# Mutating a nanobody against a Streptomyces DUF433 protein

The target is a DUF433 domain-containing protein from Streptomyces.

Target sequence: MKYIESKPGVASGHPVIKGTRIRVAHILKLRLDGLSLEEMREWYPWVPATHLRGAIDEALQHVDRPIHA

Starting nanobody, numbered sequentially rather than by an antibody scheme: QVQLQESGGGLVQAGGSLRLSCAASGRTFSAYEMGWFRQAPGKEREFVATVLLSDGSTVYADFVKGRFTLSRDNAKNMVYLQMNSLKPEDTAVYYCGALLPESDGSNNRARVYWGQGTQVTVSS

Backbone model:
Amino acid sequence: MKYIESKPGVASGHPVIKGTRIRVAHILKLRLDGLSLEEMREWYPWVPATHLRGAIDEALQHVDRPIHA
Amino acid sequence: QVQLQESGGGLVQAGGSLRLSCAASGRTFSAYEMGWFRQAPGKEREFVATVLLSDGSTVYADFVKGRFTLSRDNAKNMVYLQMNSLKPEDTAVYYCGALLPESDGSNNRARVYWGQGTQVTVSS
Repeated sequence: MKYIESKPGVASGHPVIKGTRIRVAHILKLRLDGLSLEEMREWYPWVPATHLRGAIDEALQHVDRPIHA
Repeated sequence: QVQLQESGGGLVQAGGSLRLSCAASGRTFSAYEMGWFRQAPGKEREFVATVLLSDGSTVYADFVKGRFTLSRDNAKNMVYLQMNSLKPEDTAVYYCGALLPESDGSNNRARVYWGQGTQVTVSS
């Protein structure tokens, strides 16, 4: 993955935005709960905009797979 | 609704220290992601330090270089910014911010709240 990583000792190995300790699931939940992308960029300005968007897109691609493959 | 009140700003000589405080009210404090930002005249607001809700870790801006320490007291609904070795370039209005990741009894969506700010002036 280009924008998502998993490391021992970071968020208990849960997927995070590459180079950060921010869980992808946390970002997705914030979007679901109505936090705008602009608010998210304002709150996490150390996260490159490309990584923030890219991680969301990669998560969507992985969910968009056949369940019983 | 969340209300944030900063305090502890003032005038200090270069090399000195200040401790900023932020009182948060409204929802249970553990539901907030808290941070400090600053804005100098003619500049955009910039990140200083944030404690992440996802794992409780603290992230600092590169310019901090170990000079500032964020801490929180969940029992008092307080977050602090200890600022040491202050430089004239640290002069700014410092804002406490809170991210509420989901709705509460008075708020139906995740959103960011900002305090009114406290002025920090570092003289050379």

Every structure and effect described here is computed, not measured.

## 1. L99E/A110W

In the starting binder, our reference, CDR3 residue L99 packs against target L30, L35, W43 and Y44, while A110 makes a backbone hydrogen bond with target D33. The L99E/A110W form is predicted to grip the target far less tightly. No reliable pose emerges; burying a charge or adding bulk could be responsible.

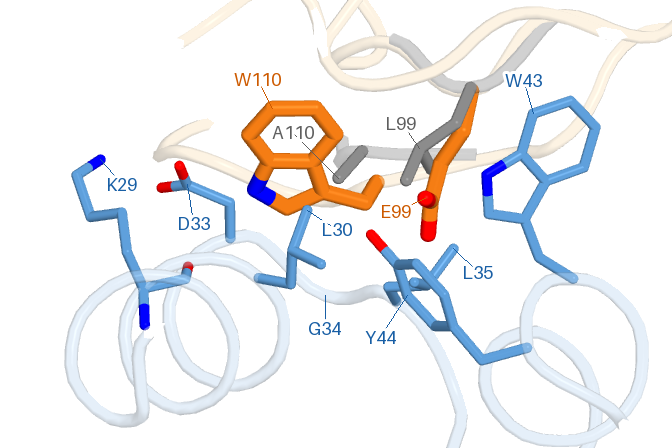
L99E/A110W overlaid on the reference pose near target D33, L35 and W43, with old side chains gray, new ones orange and target residues blue. Dashes in these pictures mark polar contacts in a single prediction; the text follows the consensus of the predictions, so the two can differ.

## 2. V59R

Binder V59, in CDR2, rests on target W46. Following V59R, the modelled complex is less stable. Arginine still touches W46, but binder E33 loses its hydrogen bond to target W43, suggesting that the longer side chain shifts the fit.

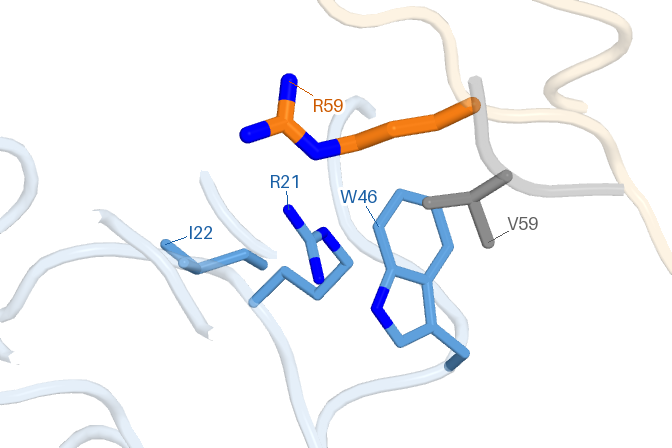
V59R beside target R21, I22 and W46.

## 3. T50Y/G97M

Binder T50 lies against target W43 and W46, and G97 grazes W43. Under T50Y/G97M, predicted affinity drops steeply. The binder cannot be placed confidently, perhaps because either larger residue crowds the tryptophans.

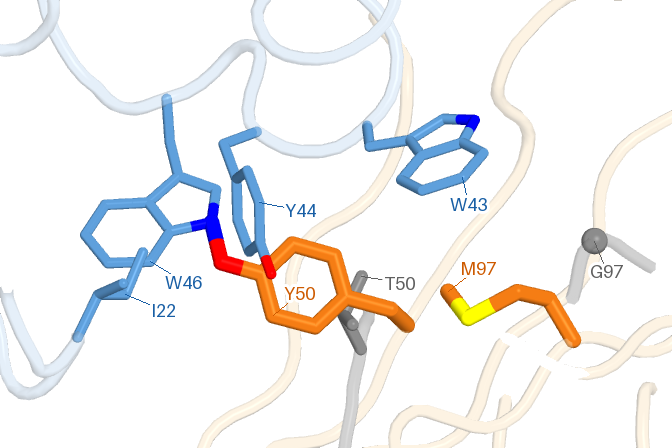
T50Y/G97M with target W43 and W46.

## 4. G97K

Binder G97, at the base of CDR3, sits just within reach of target W43. Computationally, G97K looks like a big step backward. With no dependable pose, we can only infer that a long, charged side chain fits poorly here.

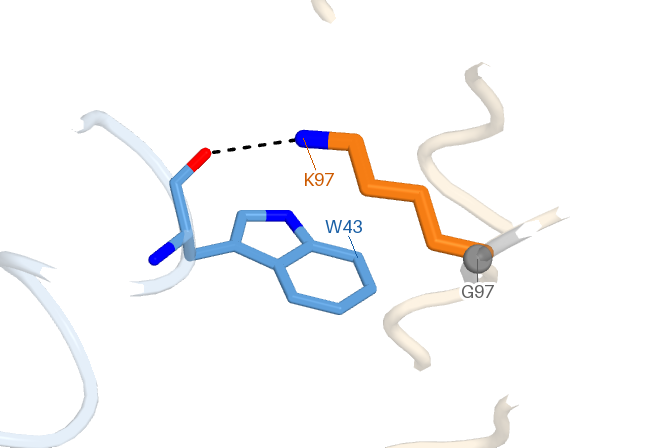
G97K next to target W43.

## 5. E33A

In CDR1, binder E33 hydrogen-bonds to target W43 and Y44. Relative to the reference, E33A makes the predicted interaction much weaker, leaving no convincing pose. Alanine cannot accept those side-chain bonds, which probably anchor the binder.

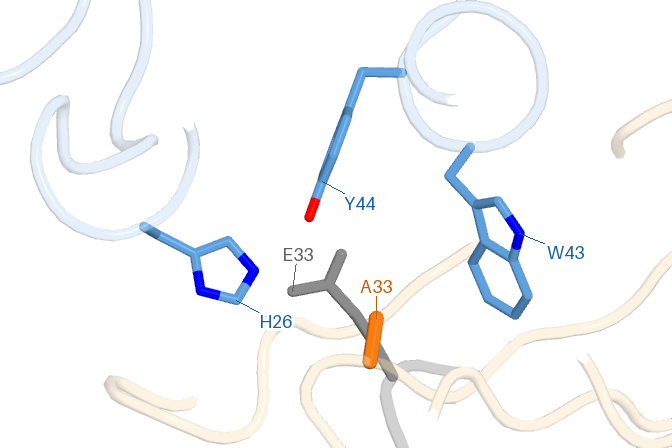
E33A with target H26, W43 and Y44.

## 6. R111V

Binder R111, in CDR3, only brushes target L35 and E39. The R111V variant shows sharply reduced binding in the prediction, and its placement is uncertain. Such light contacts do not explain this; arginine may support the loop or complement nearby acidic residues.

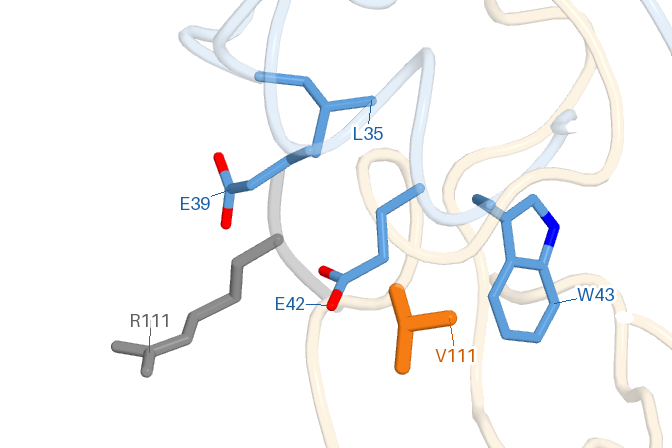
R111V overlaid on the reference pose near target L35 and E39.

## 7. R109M/A110G

Binder R109 forms a salt bridge with target E39, and A110 sits against target D33. The R109M/A110G form is expected to hold the target far more loosely. Glycine keeps the backbone bond to D33, but its packing and the salt bridge disappear, and either loss could matter.

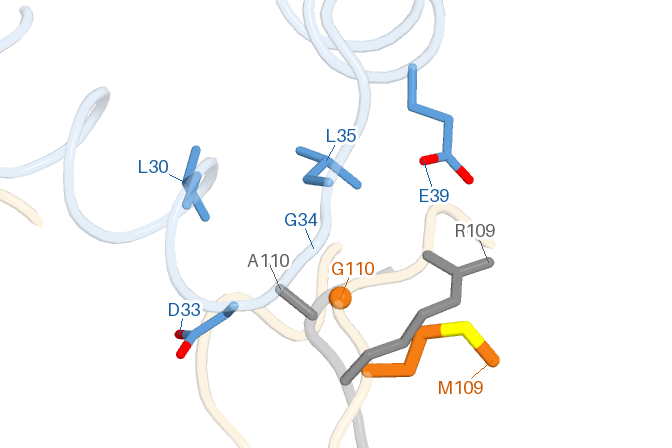
R109M/A110G with target D33, G34 and E39.

## 8. S54W/R109N

In CDR2, binder S54 bonds to the backbone of target R21 and touches R23; R109 pairs with target E39. Following S54W/R109N, the computed complex is less stable. Tryptophan packs against target R23 and H26 and hydrogen-bonds to H26, which apparently cannot offset losing the R21 bond and the salt bridge.

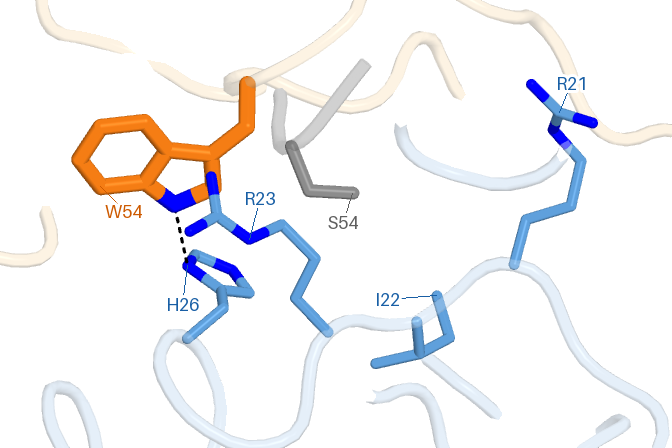
S54W with target R21, R23 and H26.

## 9. D55R/V112Y

Binder D55 makes a salt bridge with target R21, and V112 leans on target W43. Under D55R/V112Y, modelled affinity falls a long way, and no clear pose forms. Repulsion from R21 and crowding at W43 are both plausible.

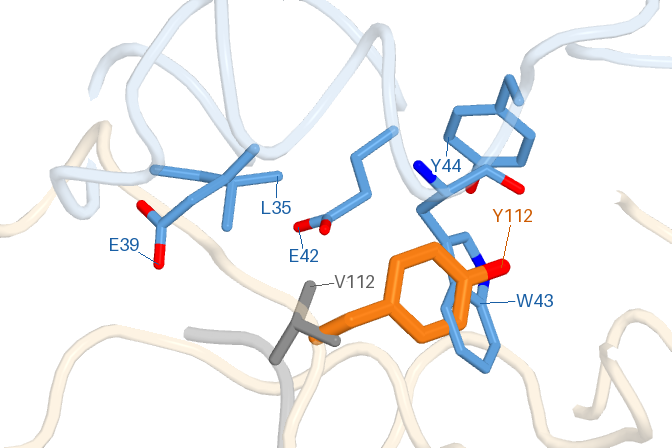
V112Y overlaid on the reference pose near target E39 and W43.

## 10. S57R/L99H

Binder S57 hydrogen-bonds to target R21, while L99 occupies the hydrophobic patch around target L30. As predicted here, S57R/L99H looks like a major setback. The pose is unresolved: arginine may repel R21, or polar histidine may suit the patch poorly.

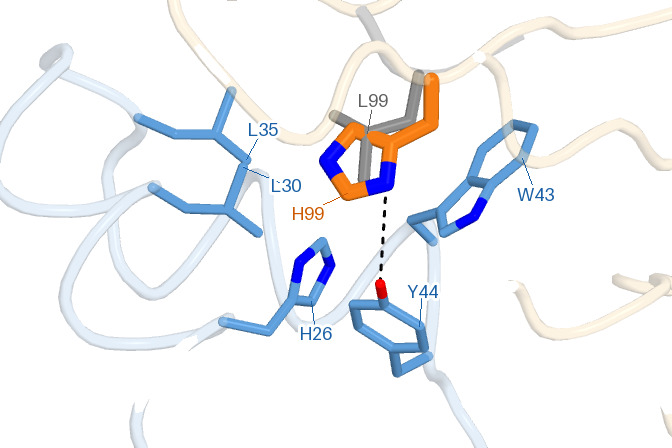
L99H among target L30, L35, W43 and Y44.

## 11. L99A

Binder L99 touches target L30, L35, W43 and Y44 together. Compared with the reference, L99A makes the computed interaction far weaker, with no trustworthy pose. Alanine probably removes packing while offering nothing in return.

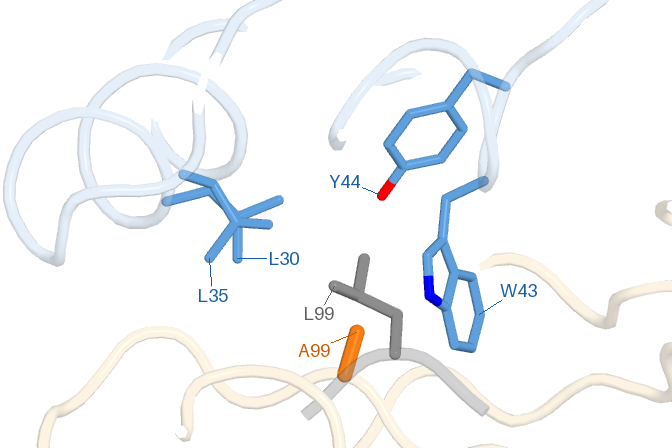
L99A facing target L30, L35, W43 and Y44.

## 12. L52K/R109I

In CDR2, binder L52 contacts target R21, I22 and W46; R109 bridges to target E39. The L52K/R109I variant shows greatly reduced predicted binding and fails to settle into a pose. Lysine brings positive charge near R21 and isoleucine cannot form the bridge, so either may contribute.

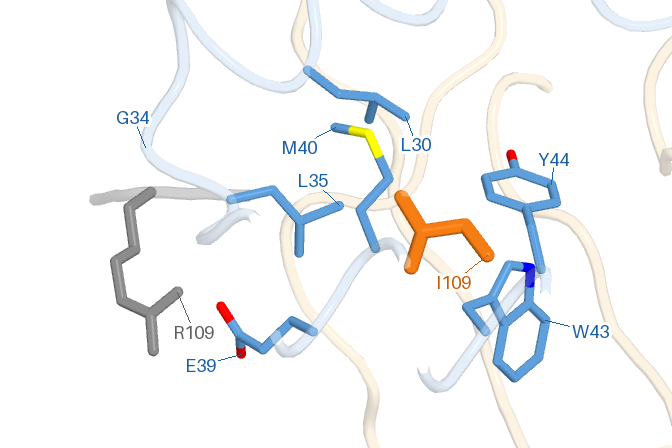
R109I overlaid on the reference pose near target L35 and E39.

## 13. L99P/P101K

Binder L99 fills the hydrophobic patch, while P101 lightly touches target L30. The L99P/P101K form is predicted to grip the target more tightly and becomes the reference. P99 contacts only target W43, but K101 forms a salt bridge with target D33, and binder E102 no longer sits close to that like charge. Better charge pairing or a reshaped CDR3 may compensate for the lost packing, though neither mutation is tested alone.

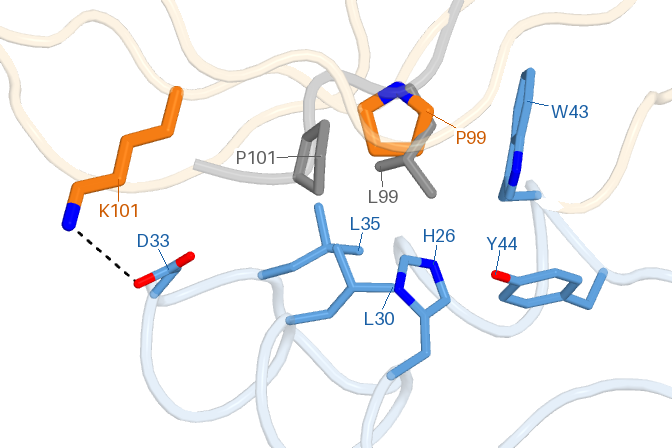
L99P/P101K with target L30, D33 and W43.

## 14. Y32E/E33N

In the new reference, binder Y32 packs against target H26 and L30 and hydrogen-bonds to target D33; binder E33 bonds to target H26, W43 and Y44. Following Y32E/E33N, the modelled complex is much less stable and lacks a credible pose. Glutamate may repel D33, and asparagine may be too short to keep the three bonds.

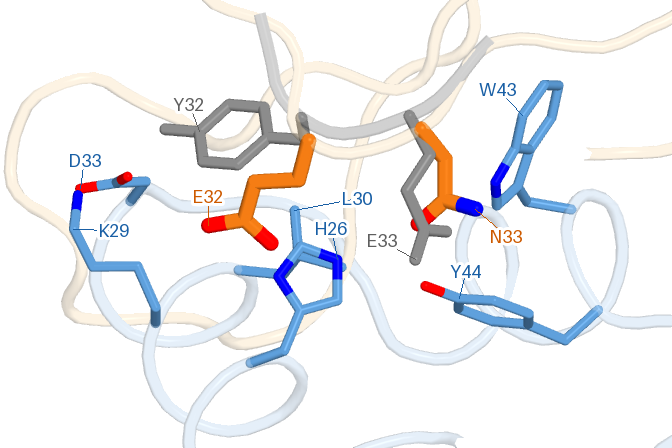
Y32E/E33N overlaid on the reference pose near target H26, D33, W43 and Y44.

## 15. G97V/A110L

Binder G97 skims target W43, and A110 adjoins target D33. Under G97V/A110L, predicted affinity moves downward. Valine packs against W43, and leucine reaches target L30 and L35 while keeping the backbone bond. However, binder V112 and W114 lose contact with W43, so the added bulk seems to displace existing packing.

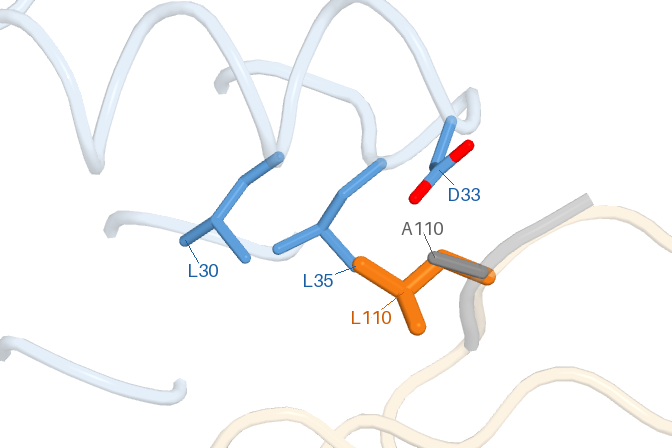
A110L with target L30, D33 and L35.

## 16. E33F/S54D

Binder E33 has its three hydrogen-bond partners, and S54 bonds to the backbone of target R21 and R23. In the model, E33F/S54D looks like a large step backward, with no firm pose. Phenylalanine cannot replace glutamate's bonds, although aspartate could share the blame.

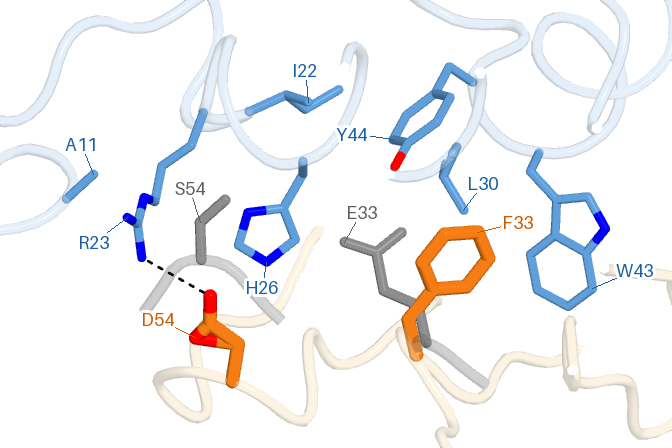
E33F/S54D with target R23, H26, W43 and Y44.

## 17. P99Q/V112Q

Binder P99 and V112 both rest on target W43. Relative to the reference, P99Q/V112Q makes the predicted interaction much weaker. The pose is indeterminate; flexible, polar glutamines may cover the ring less well than compact, nonpolar residues.

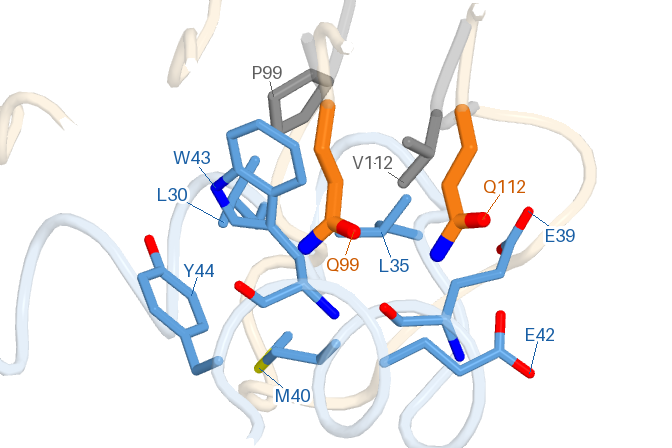
P99Q/V112Q overlaid on the reference pose near target L35, W43 and Y44.

## 18. L52I

Binder L52 now packs against target R21 and I22. The L52I variant shows improved binding in the prediction and becomes the reference, retaining L99P/P101K. Isoleucine contacts target H26 instead, binder T50 moves from target W46 to W43, and binder Y32 gains packing against target D33. Branching closer to the backbone may reseat CDR2 favorably, despite some lost contacts.

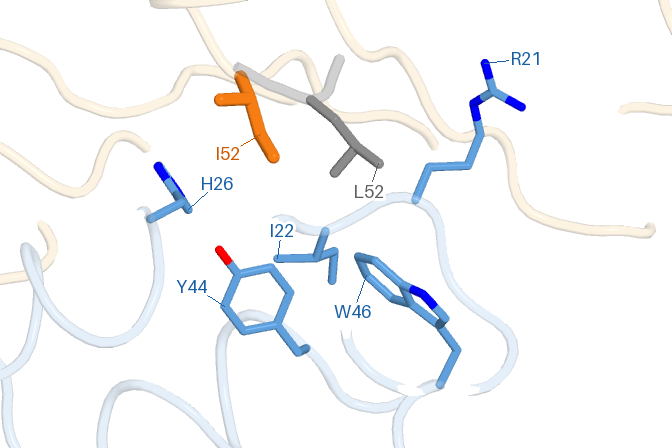
L52I with target R21, I22 and H26.

## 19. E33L/R109H

Binder E33 bonds to target H26, W43 and Y44, while R109 bonds to the backbone of target G34 and pairs with target E39. The E33L/R109H form is predicted to grip far less tightly, and no reliable pose remains. Leucine offers no side-chain hydrogen bonds, and shorter, mostly neutral histidine is unlikely to preserve the salt bridge.

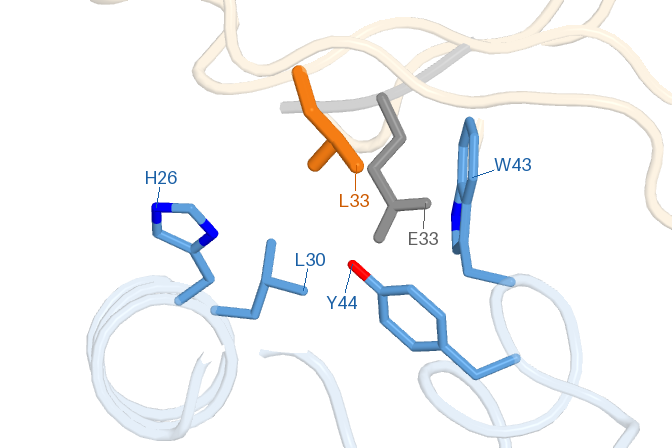
E33L with target H26, W43 and Y44.

## The resulting design

The best design is variant 18, carrying L52I/L99P/P101K. Its interface is modelled confidently, and its predicted binding is far better than that of the starting nanobody.

Final sequence: QVQLQESGGGLVQAGGSLRLSCAASGRTFSAYEMGWFRQAPGKEREFVATVILSDGSTVYADFVKGRFTLSRDNAKNMVYLQMNSLKPEDTAVYYCGAPLKESDGSNNRARVYWGQGTQVTVSS

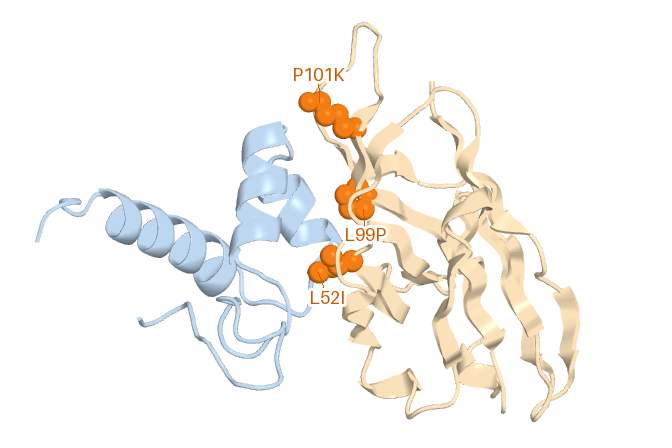
The final complex, with the target pale blue, the binder pale orange and side chains that differ from the start as orange spheres.

## What this target wants

The predictions favor close packing around target W43, supplied by binder F37, T50, P99, V112 and W114, with F47 and V59 covering target W46. At binder position 52, they prefer isoleucine to leucine.

They also favor specific polar partners. Glutamate at binder position 33 bonds to target H26, W43 and Y44, and every variant replacing it fares much worse, including alanine alone. Target D33 is met by binder Y32, the backbone of A110 and lysine at 101, introduced together with proline at 99. Binder R109 pairs with target E39 and appears worth keeping, though it is only ever changed alongside another residue.

The predictions argue against lysine at binder position 97, arginine at 59, valine at 111, and alanine or polar residues at 99, the latter seen only in double mutants. Extra bulk near target W43 is also suspect, and even a binder residue with few contacts may be costly to replace.